An arginine on a strand of YhjQ, a cellulose synthase operon protein from Burkholderiaceae, marked the site for this nanobody design. Its neighbours included an aspartate, a second arginine and a patch of hydrophobic side chains.

Target sequence: MNTVAIVSTTGGAGRSTLTAELASLLAQRKHPALALECDPANVLGFHFGMREIPEDGLGDYLDAPTPGAWARAGQRSDDDVLFVPWGSGGAPAALANAAPDWLGRLLAQVDLPPRGVTLIDCARWPSPLADQAIAAADLVLVLAPAQPETCLTLRRLADALTAQDKTARYVATRLQPARQLHVDIVALLQAMLGQAMLPYHVHDDSSVAEALARSESFCRSTPHSQAAHDMNGLASWLSAWLEAATQESRP

Starting nanobody: DVQLVESGGGLVQPGGSLRLSCAASGFNDEDWWMGWFRQAPGKEREFIGAIYVRLGILFYAVSVKGRFTISRDNSKNTLYLQMNSLRPEDTAVYYCAAHDLHKAGERDRVDYWGQGTLVTVSS

A model of the two together, with the target as the first chain:
């Protein structure tokens, strides 16, 4: 199974946005896509066209998962992504008491078709939900917004992922290349992360907020924007990664 | 008007295999969950597994994963349950089920049921 966790150490990194756009672009590239919101914020679904927070969602299954029932809480986007929002459930006490392998148990029920992918939008690291997403993932895609806080916080996550022998790749986000500070931050991250830093960056683009306000994918509504171009490059890279992973695990 | 008709049940020895079929009709599109449940005498109905038809995404109860395989013949609109390494505790009436993704409903609701087919695993 090909599971990708979208992780950040800062707020405002674009996790829900990137998760939704990647899922949609992978589905367009004929990868059957399942997207999970492992974050009580309830933002992911709105990027897929959800109009309100549903009562039923992933958070209802923290303490007594009925086999298969959590998946039927899923919704389909216009781009043929099956997504499961967090929903209105998941009382704070239930979240605090969730088994450490809870998400792994849910995903053990899933069998994706060939070339399929599961994307997980999770709460900011460090957090119990981020730890669960990382543990379940075959690839951890770390968002690194071009701001000083990223430089201060990212090393701890990078060290933790290396200690767990996790495959991790890093994507600079919120990039404004006319700003010298952003250029310097990307250079520092490249020096720090080497080959794990992807050459695909996501620019800071007003079209992203505009699309969210309309509950739309910005890659669909403004396909010629810089951000849409950036996401297509990243999606092509991830598609190639999924194809390689599928061939390796097939026999 | 959705119709689900199971077939293939019968008597089988422990360790044996059996394949159930569910002929389905009346679907307007592919936004459906189709799946299998079973009910042993005196027990509550138990989820076995399901497929989201549009994307081919499969879900299995952990108790049967690895022994049971769900597949679908797109050309015949037929759902299969291949059961291997059968045990006496697999004895039950097996039901084909469908859930319409478009319909509002309660959590765990199944919209349509077949009539069931009996599987007996007996030494």
């Amino acid at each position: 199974m090909n599971t990708v966790a979208i992780v950040s150490t800062t707020g405002g990194a674009g996790r829900s946005t990137l998760t939704a756009e990647l899922a949609s672009l992978l589905a367009q590239r004929k990868h059957p896509a399942l997207a999970l919101e492992c974050d009580p914020a309830n933002v992911l679904g709105f990027h897929f066209g959800m109009r309100e927070i549903p009562e039923d969602g992933l958070g209802d299954y923290l303490d007594a998962p009925t086999p298969g029932a959590w998946a039927r809480a899923g919704q389909r986007s216009d781009d043929d992504v099956l997504f499961v929002p967090w929903g209105s459930g998941g009382a704070p006490a239930a979240l605090a008491n969730a088994a450490p392998d809870w998400l792994g148990r849910l995903l053990a029920q899933v069998d994706l078709p060939p070339r399929g992918v599961t994307l997980i939008d999770c709460a900011r690291w460090p957090s119990p939900l981020a730890d669960q997403a990382i543990a379940a993932a075959d690839l951890v895609l770390v968002l690194a917004p071009a701001q000083p806080e990223t430089c201060l916080t990212l090393r701890r996550l990078a060290d933790a992922l290396t200690a767990q022998d996790k495959t991790a790749r890093y994507v600079a986000t919120r990039l404004q290349p006319a700003r010298q500070l952003h250029v310097d931050i990307v250079a520092l991250l490249q020096a720090m992360l080497g080959q794990a830093m992807l050459p695909y960056h996501v620019h800071d683009d007003s079209s992203v907020a505009e699309a969210l306000a309309r509950s739309e994918s910005f890659c669909r509504s403004t396909p010629h924007s810089q951000a849409a171009h950036d996401m297509n490059g990243l999606a092509s890279w991830l598609s190639a990664w999924l194809e390689a992973a599928t061939q390796e695990s097939r026999p | 008007d959705v119709q689900l008709v199971e077939s293939g049940g019968g008597l089988v020895q422990p360790g044996g295999s059996l394949r159930l079929s569910c002929a389905a009709s009346g679907f307007n599109d592919e936004d459906w969950w189709m799946g299998w449940f079973r009910q042993a005498p005196g027990k509550e109905r138990e989820f076995i597994g399901a497929i989201y038809v549009r994307l081919g995404i499969l879900f299995y109860a952990v108790s049967v994963k690895g022994r049971f395989t769900i597949s679908r013949d797109n050309s015949k609109n037929t759902l299969y349950l291949q059961m291997n390494s059968l045990r006496p505790e697999d004895t039950a009436v097996y039901y084909c089920a469908a859930h319409d993704l478009h319909k509002a409903g309660e959590r765990d609701r199944v919209d349509y049921w077949g009539q069931g087919t009996l599987v007996t695993v007996s030494s």

Every structure here, like every gain, loss or lack of change, was estimated by computer rather than measured. Residues are numbered sequentially along each chain.

At the start, the nanobody's CDR1 loop met target R72 and R76, CDR2 covered D80 and the hydrophobic patch, and CDR3 reached R72 and Y61. Each candidate was made from the best design so far, called the reference, and compared with it.

The first candidate combined W to Y at position 33 with L to W at position 55, and the prediction hardly moved. Binder Y33 kept tryptophan's contact with target R72, added A71 and L82, and hydrogen-bonded to the A71 backbone. Where leucine had rested on target D80, binder W55 bonded to that residue's backbone and reached A27, K30 and P32. The extra contacts brought no clear advantage, so the reference stayed.

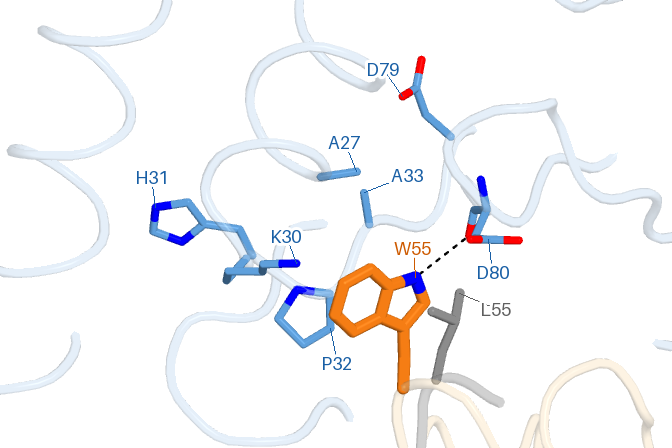
L to W at position 55 near target A27, K30, P32 and D80, with the old side chain gray, the new one orange and the target blue. Only one of the repeated predictions is pictured each time, with dashes for its possible hydrogen bonds; the text goes by what most predictions agree on, which may be fewer bonds.

R to Q at position 54, with L to N at position 55, gave a predicted loss. Binder R54's salt bridge to target D80 became a neutral hydrogen bond, and N55 only grazed the surface that leucine had pressed against. Either the missing charge or the looser packing could have been responsible.

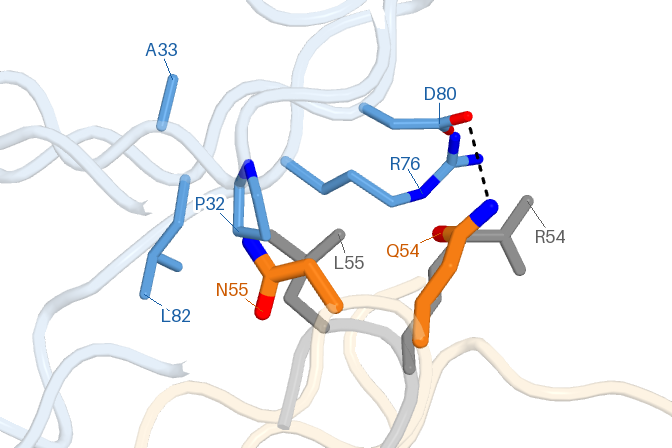
R to Q at position 54 and L to N at position 55, beside target P32, R76 and D80.

L to I at position 101 and R to N at position 107 produced a predicted gain. Leucine had only brushed target G74 and R76, whereas isoleucine, which branches closer to the backbone, settled against Q75 and R76. Binder N107 exchanged arginine's bond to the target D60 backbone and packing against Y61 for contact with D56 and a hydrogen bond to Y61. Either substitution may have helped, and both entered the reference.

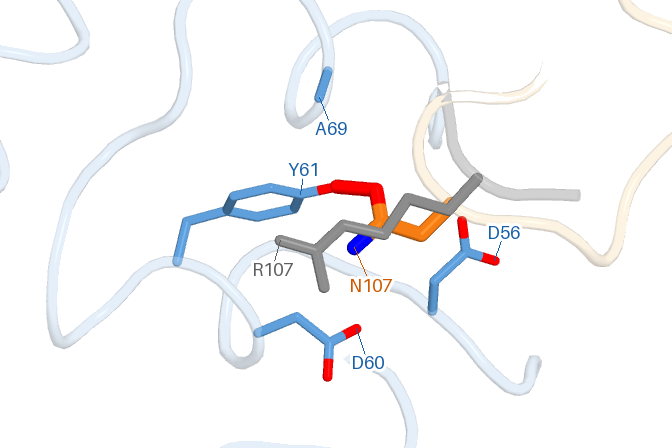
R to N at position 107, among target D56, D60 and Y61.

Pairing Y to Q at position 52 with L to H at position 58 left the prediction about level, and neither was kept. Binder Q52 lost tyrosine's contact with target L82, but binder L55 and F59 picked it up, perhaps compensating. Binder H58 retained the main-chain hydrogen bond to target D111, a kind of bond that needs no particular side chain.

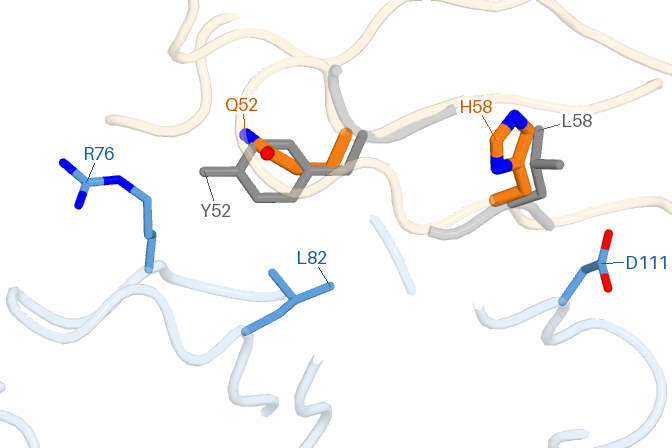
Y to Q at position 52 and L to H at position 58, with target R76, L82 and D111.

A candidate carrying D to T at position 31 and R to S at position 54 showed a predicted loss. The salt bridges to target R76 and D80 both disappeared, and the nanobody shifted. Binder T31 made no stable contact, while S54 offered D80 only a hydrogen bond, probably a poor replacement for a charge pair.

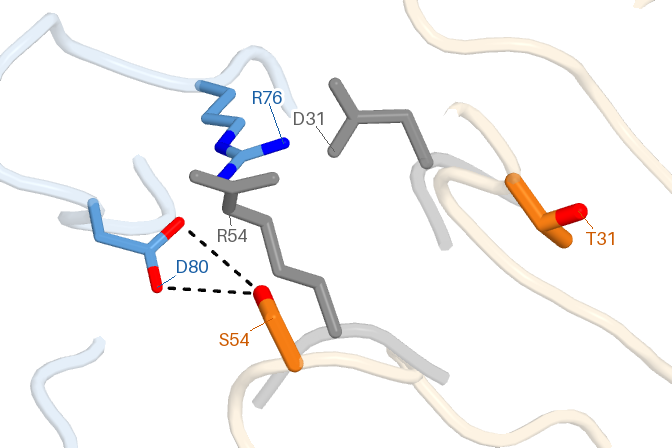
D to T at position 31 and R to S at position 54, near target R76 and D80.

With D to R at position 31 and W to V at position 33, the predicted loss was large. Binder R31 put a positive charge beside target R76, where there had been a salt bridge. Small V33 lost the packing that tryptophan made in this reference against target A71, R72 and L82. Repulsion and lost contact plausibly both contributed.

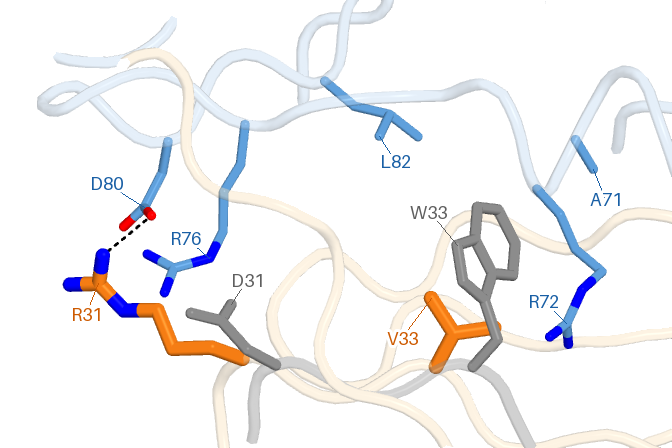
D to R at position 31 and W to V at position 33, with target A71, R72, R76 and L82.

D to Q at position 31 plus L to R at position 55 also brought a large predicted loss. Binder Q31 traded the salt bridge with target R76 for a hydrogen bond. Binder R55 kept leucine's contact with target D80, adding a salt bridge to it and a bond to the D79 backbone. These reasonable-looking contacts did not explain so steep a drop.

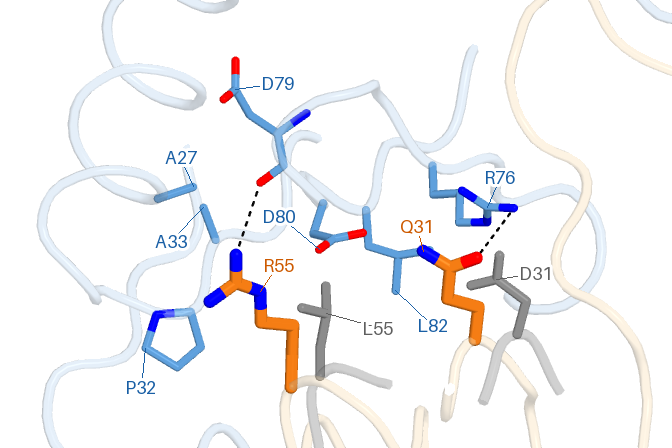
D to Q at position 31 and L to R at position 55, beside target R76, D79 and D80.

In CDR3, I to Y at position 101 and E to N at position 106 led to a large predicted loss. Binder Y101 extended isoleucine's packing to target G74 and L82 and bonded to the G74 and Q75 backbones. Binder position 106 merely skimmed target D56, before and after. However, binder H99 came away from target R72, hinting that the bulky ring may have disturbed the loop.

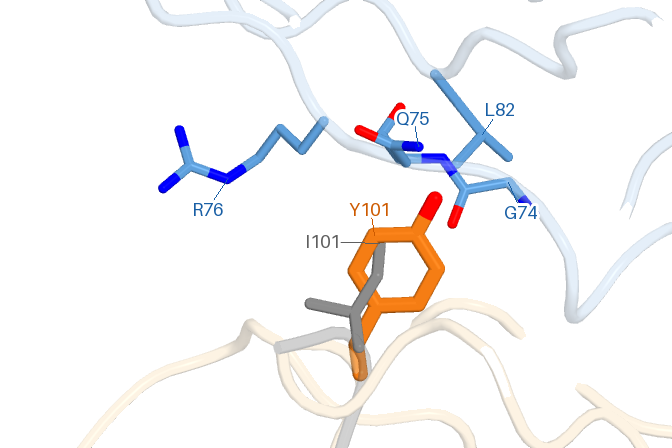
I to Y at position 101, among target G74, Q75, R76 and L82.

W to Y at position 33 returned alongside F to S at position 59, for a large predicted loss. Binder Y33 again bonded to the target A71 backbone. Binder S59 bonded to the target G68 backbone but gave up phenylalanine's packing against W70, A71 and V110. Since Y33 had been tolerated earlier, uncovering that hydrophobic patch was the likelier cause.

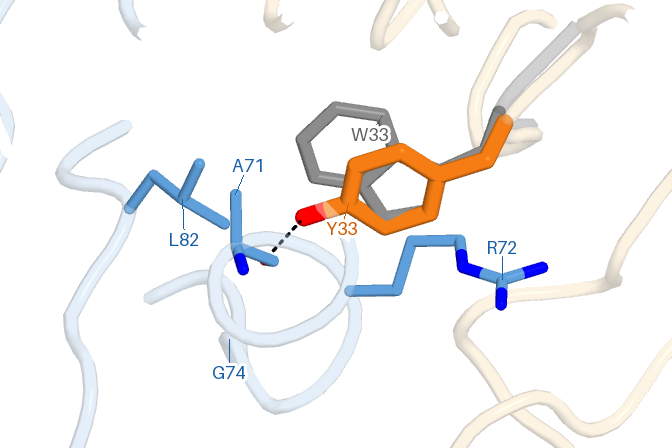
W to Y at position 33, next to target A71, R72 and L82.

Y to V at position 52 and R to N at position 54 registered a predicted loss. Valine still touched target L82, as tyrosine had, but binder N54 found no lasting partner. That pointed again to the missing salt bridge with target D80, although binder W33 also lost some packing.

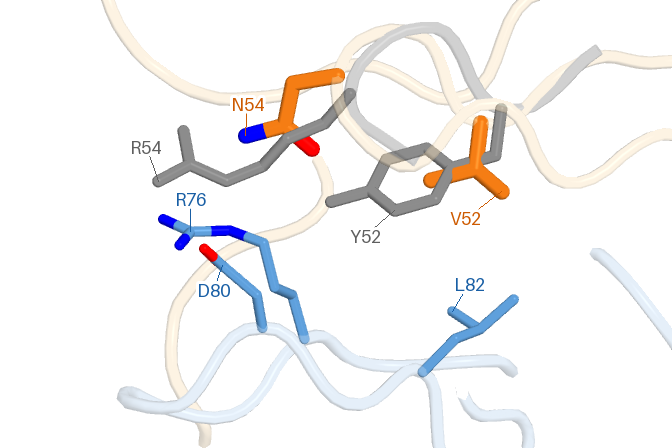
Y to V at position 52 and R to N at position 54, with target R76, D80 and L82.

For D to S at position 31 with R to Q at position 54, the result was another predicted loss. Binder S31 scarcely reached target R76, and binder Q54 hydrogen-bonded to target D80. New CDR3 contacts with target R76 and G49 apparently did not make up for the lost salt bridges.

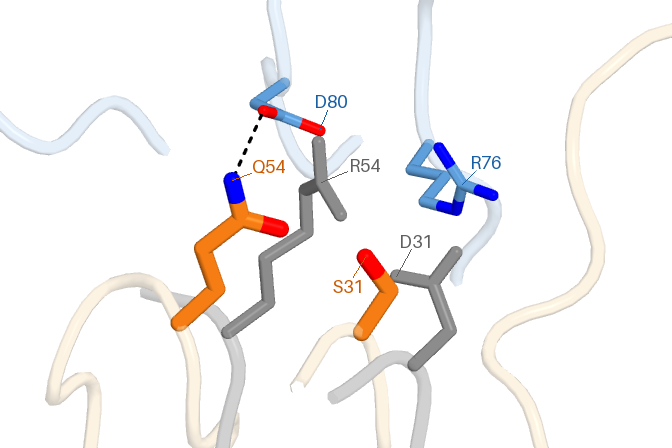
D to S at position 31 and R to Q at position 54, near target R76 and D80.

L to K at position 55 and G to K at position 105 resulted in a large predicted loss. Binder K55 lay against target D80 as leucine had, without forming a salt bridge, and binder K105 lost glycine's faint contact with target E55 and D56. Unpaired charge or a less flexible CDR3 might have been the cost, but the contacts alone explained little.

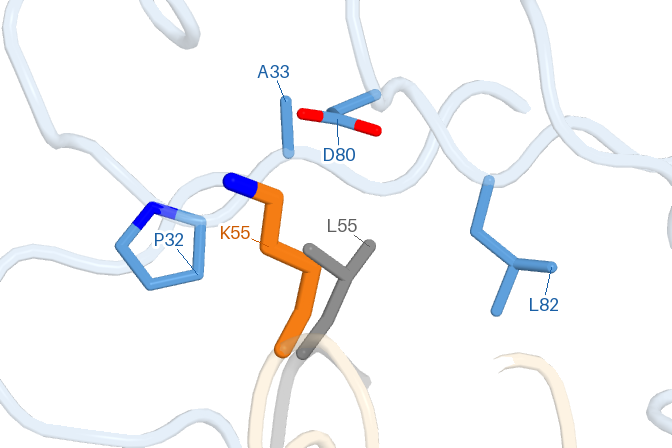
L to K at position 55, beside target P32, A33, D80 and L82.

When W to R at position 33 accompanied L to K at position 55, a large predicted loss followed. Binder R33 bonded to the target A71 backbone but replaced a broad aromatic surface with a positive charge near target R72, a likely source of repulsion. Binder K55 again touched target D80 without a salt bridge, and the nanobody changed position.

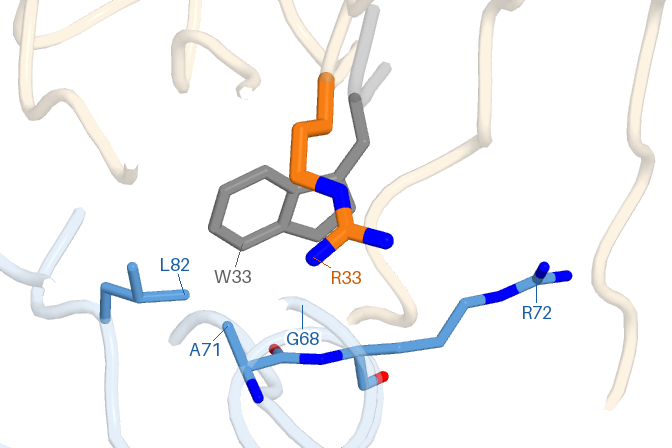
W to R at position 33, among target G68, A71, R72 and L82.

D to Y at position 31 with W to L at position 33 delivered a predicted gain and became the reference. Binder Y31 lay against target R76 without the old salt bridge; aromatic rings often suit arginine's flat, charged tip. Binder L33 preserved the packing against target A71 and R72. Binder R54 no longer crowded the like-charged target R76, while binder H99 and I101 gained hydrogen bonds to target R72 and R76, respectively. The benefit may therefore have been partly indirect, and neither substitution could be credited alone.

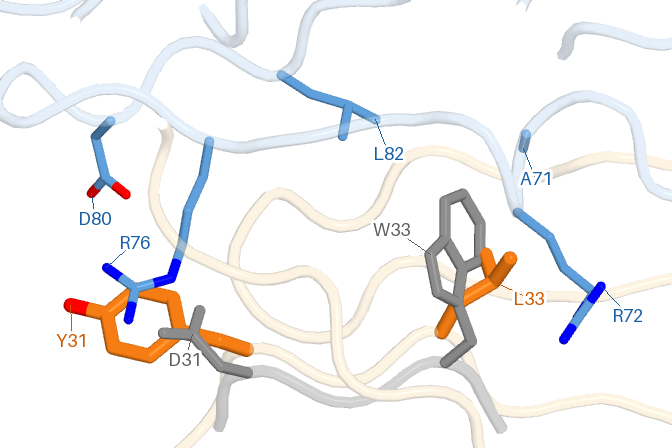
D to Y at position 31 and W to L at position 33, with target A71, R72 and R76.

That candidate, carrying Y31, L33, I101 and N107, was the best overall. It showed a large predicted gain over the start, and its interface was modelled with confidence.

Final nanobody: DVQLVESGGGLVQPGGSLRLSCAASGFNDEYWLMGWFRQAPGKEREFIGAIYVRLGILFYAVSVKGRFTISRDNSKNTLYLQMNSLRPEDTAVYYCAAHDIHKAGENDRVDYWGQGTLVTVSS

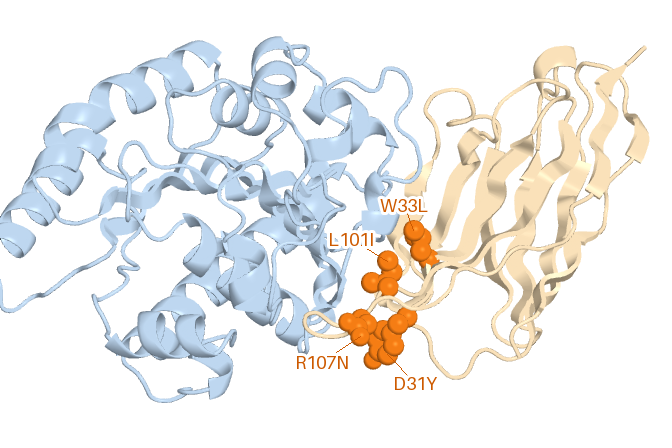
The final complex, with the target pale blue, the binder pale orange and side chains that differ from the start as orange spheres.

Against this target, the predictions favored a binder with arginine at position 54 to pair with target D80, and phenylalanine at 59 to cover target W70, A71 and V110. They preferred a sizeable uncharged side chain at 33 against target A71 and R72, and tyrosine at 31 and isoleucine at 101 around target R76. Main-chain hydrogen bonds also carried the final interface, joining binder L58 and Y60 to target D111 and Q109, binder H102 and A104 to target R76, and binder G105 to target G49. Salt bridges linked binder K103 to target D78, and the binder's own D111 to target R72.

Because substitutions came in pairs, individual preferences remained inferences. Still, the predictions disfavored every candidate that put a positive charge at binder position 31, 33 or 55, or that gave up R54. They also went against those carrying valine at 33, serine at 59, tyrosine at 101 or lysine at 105.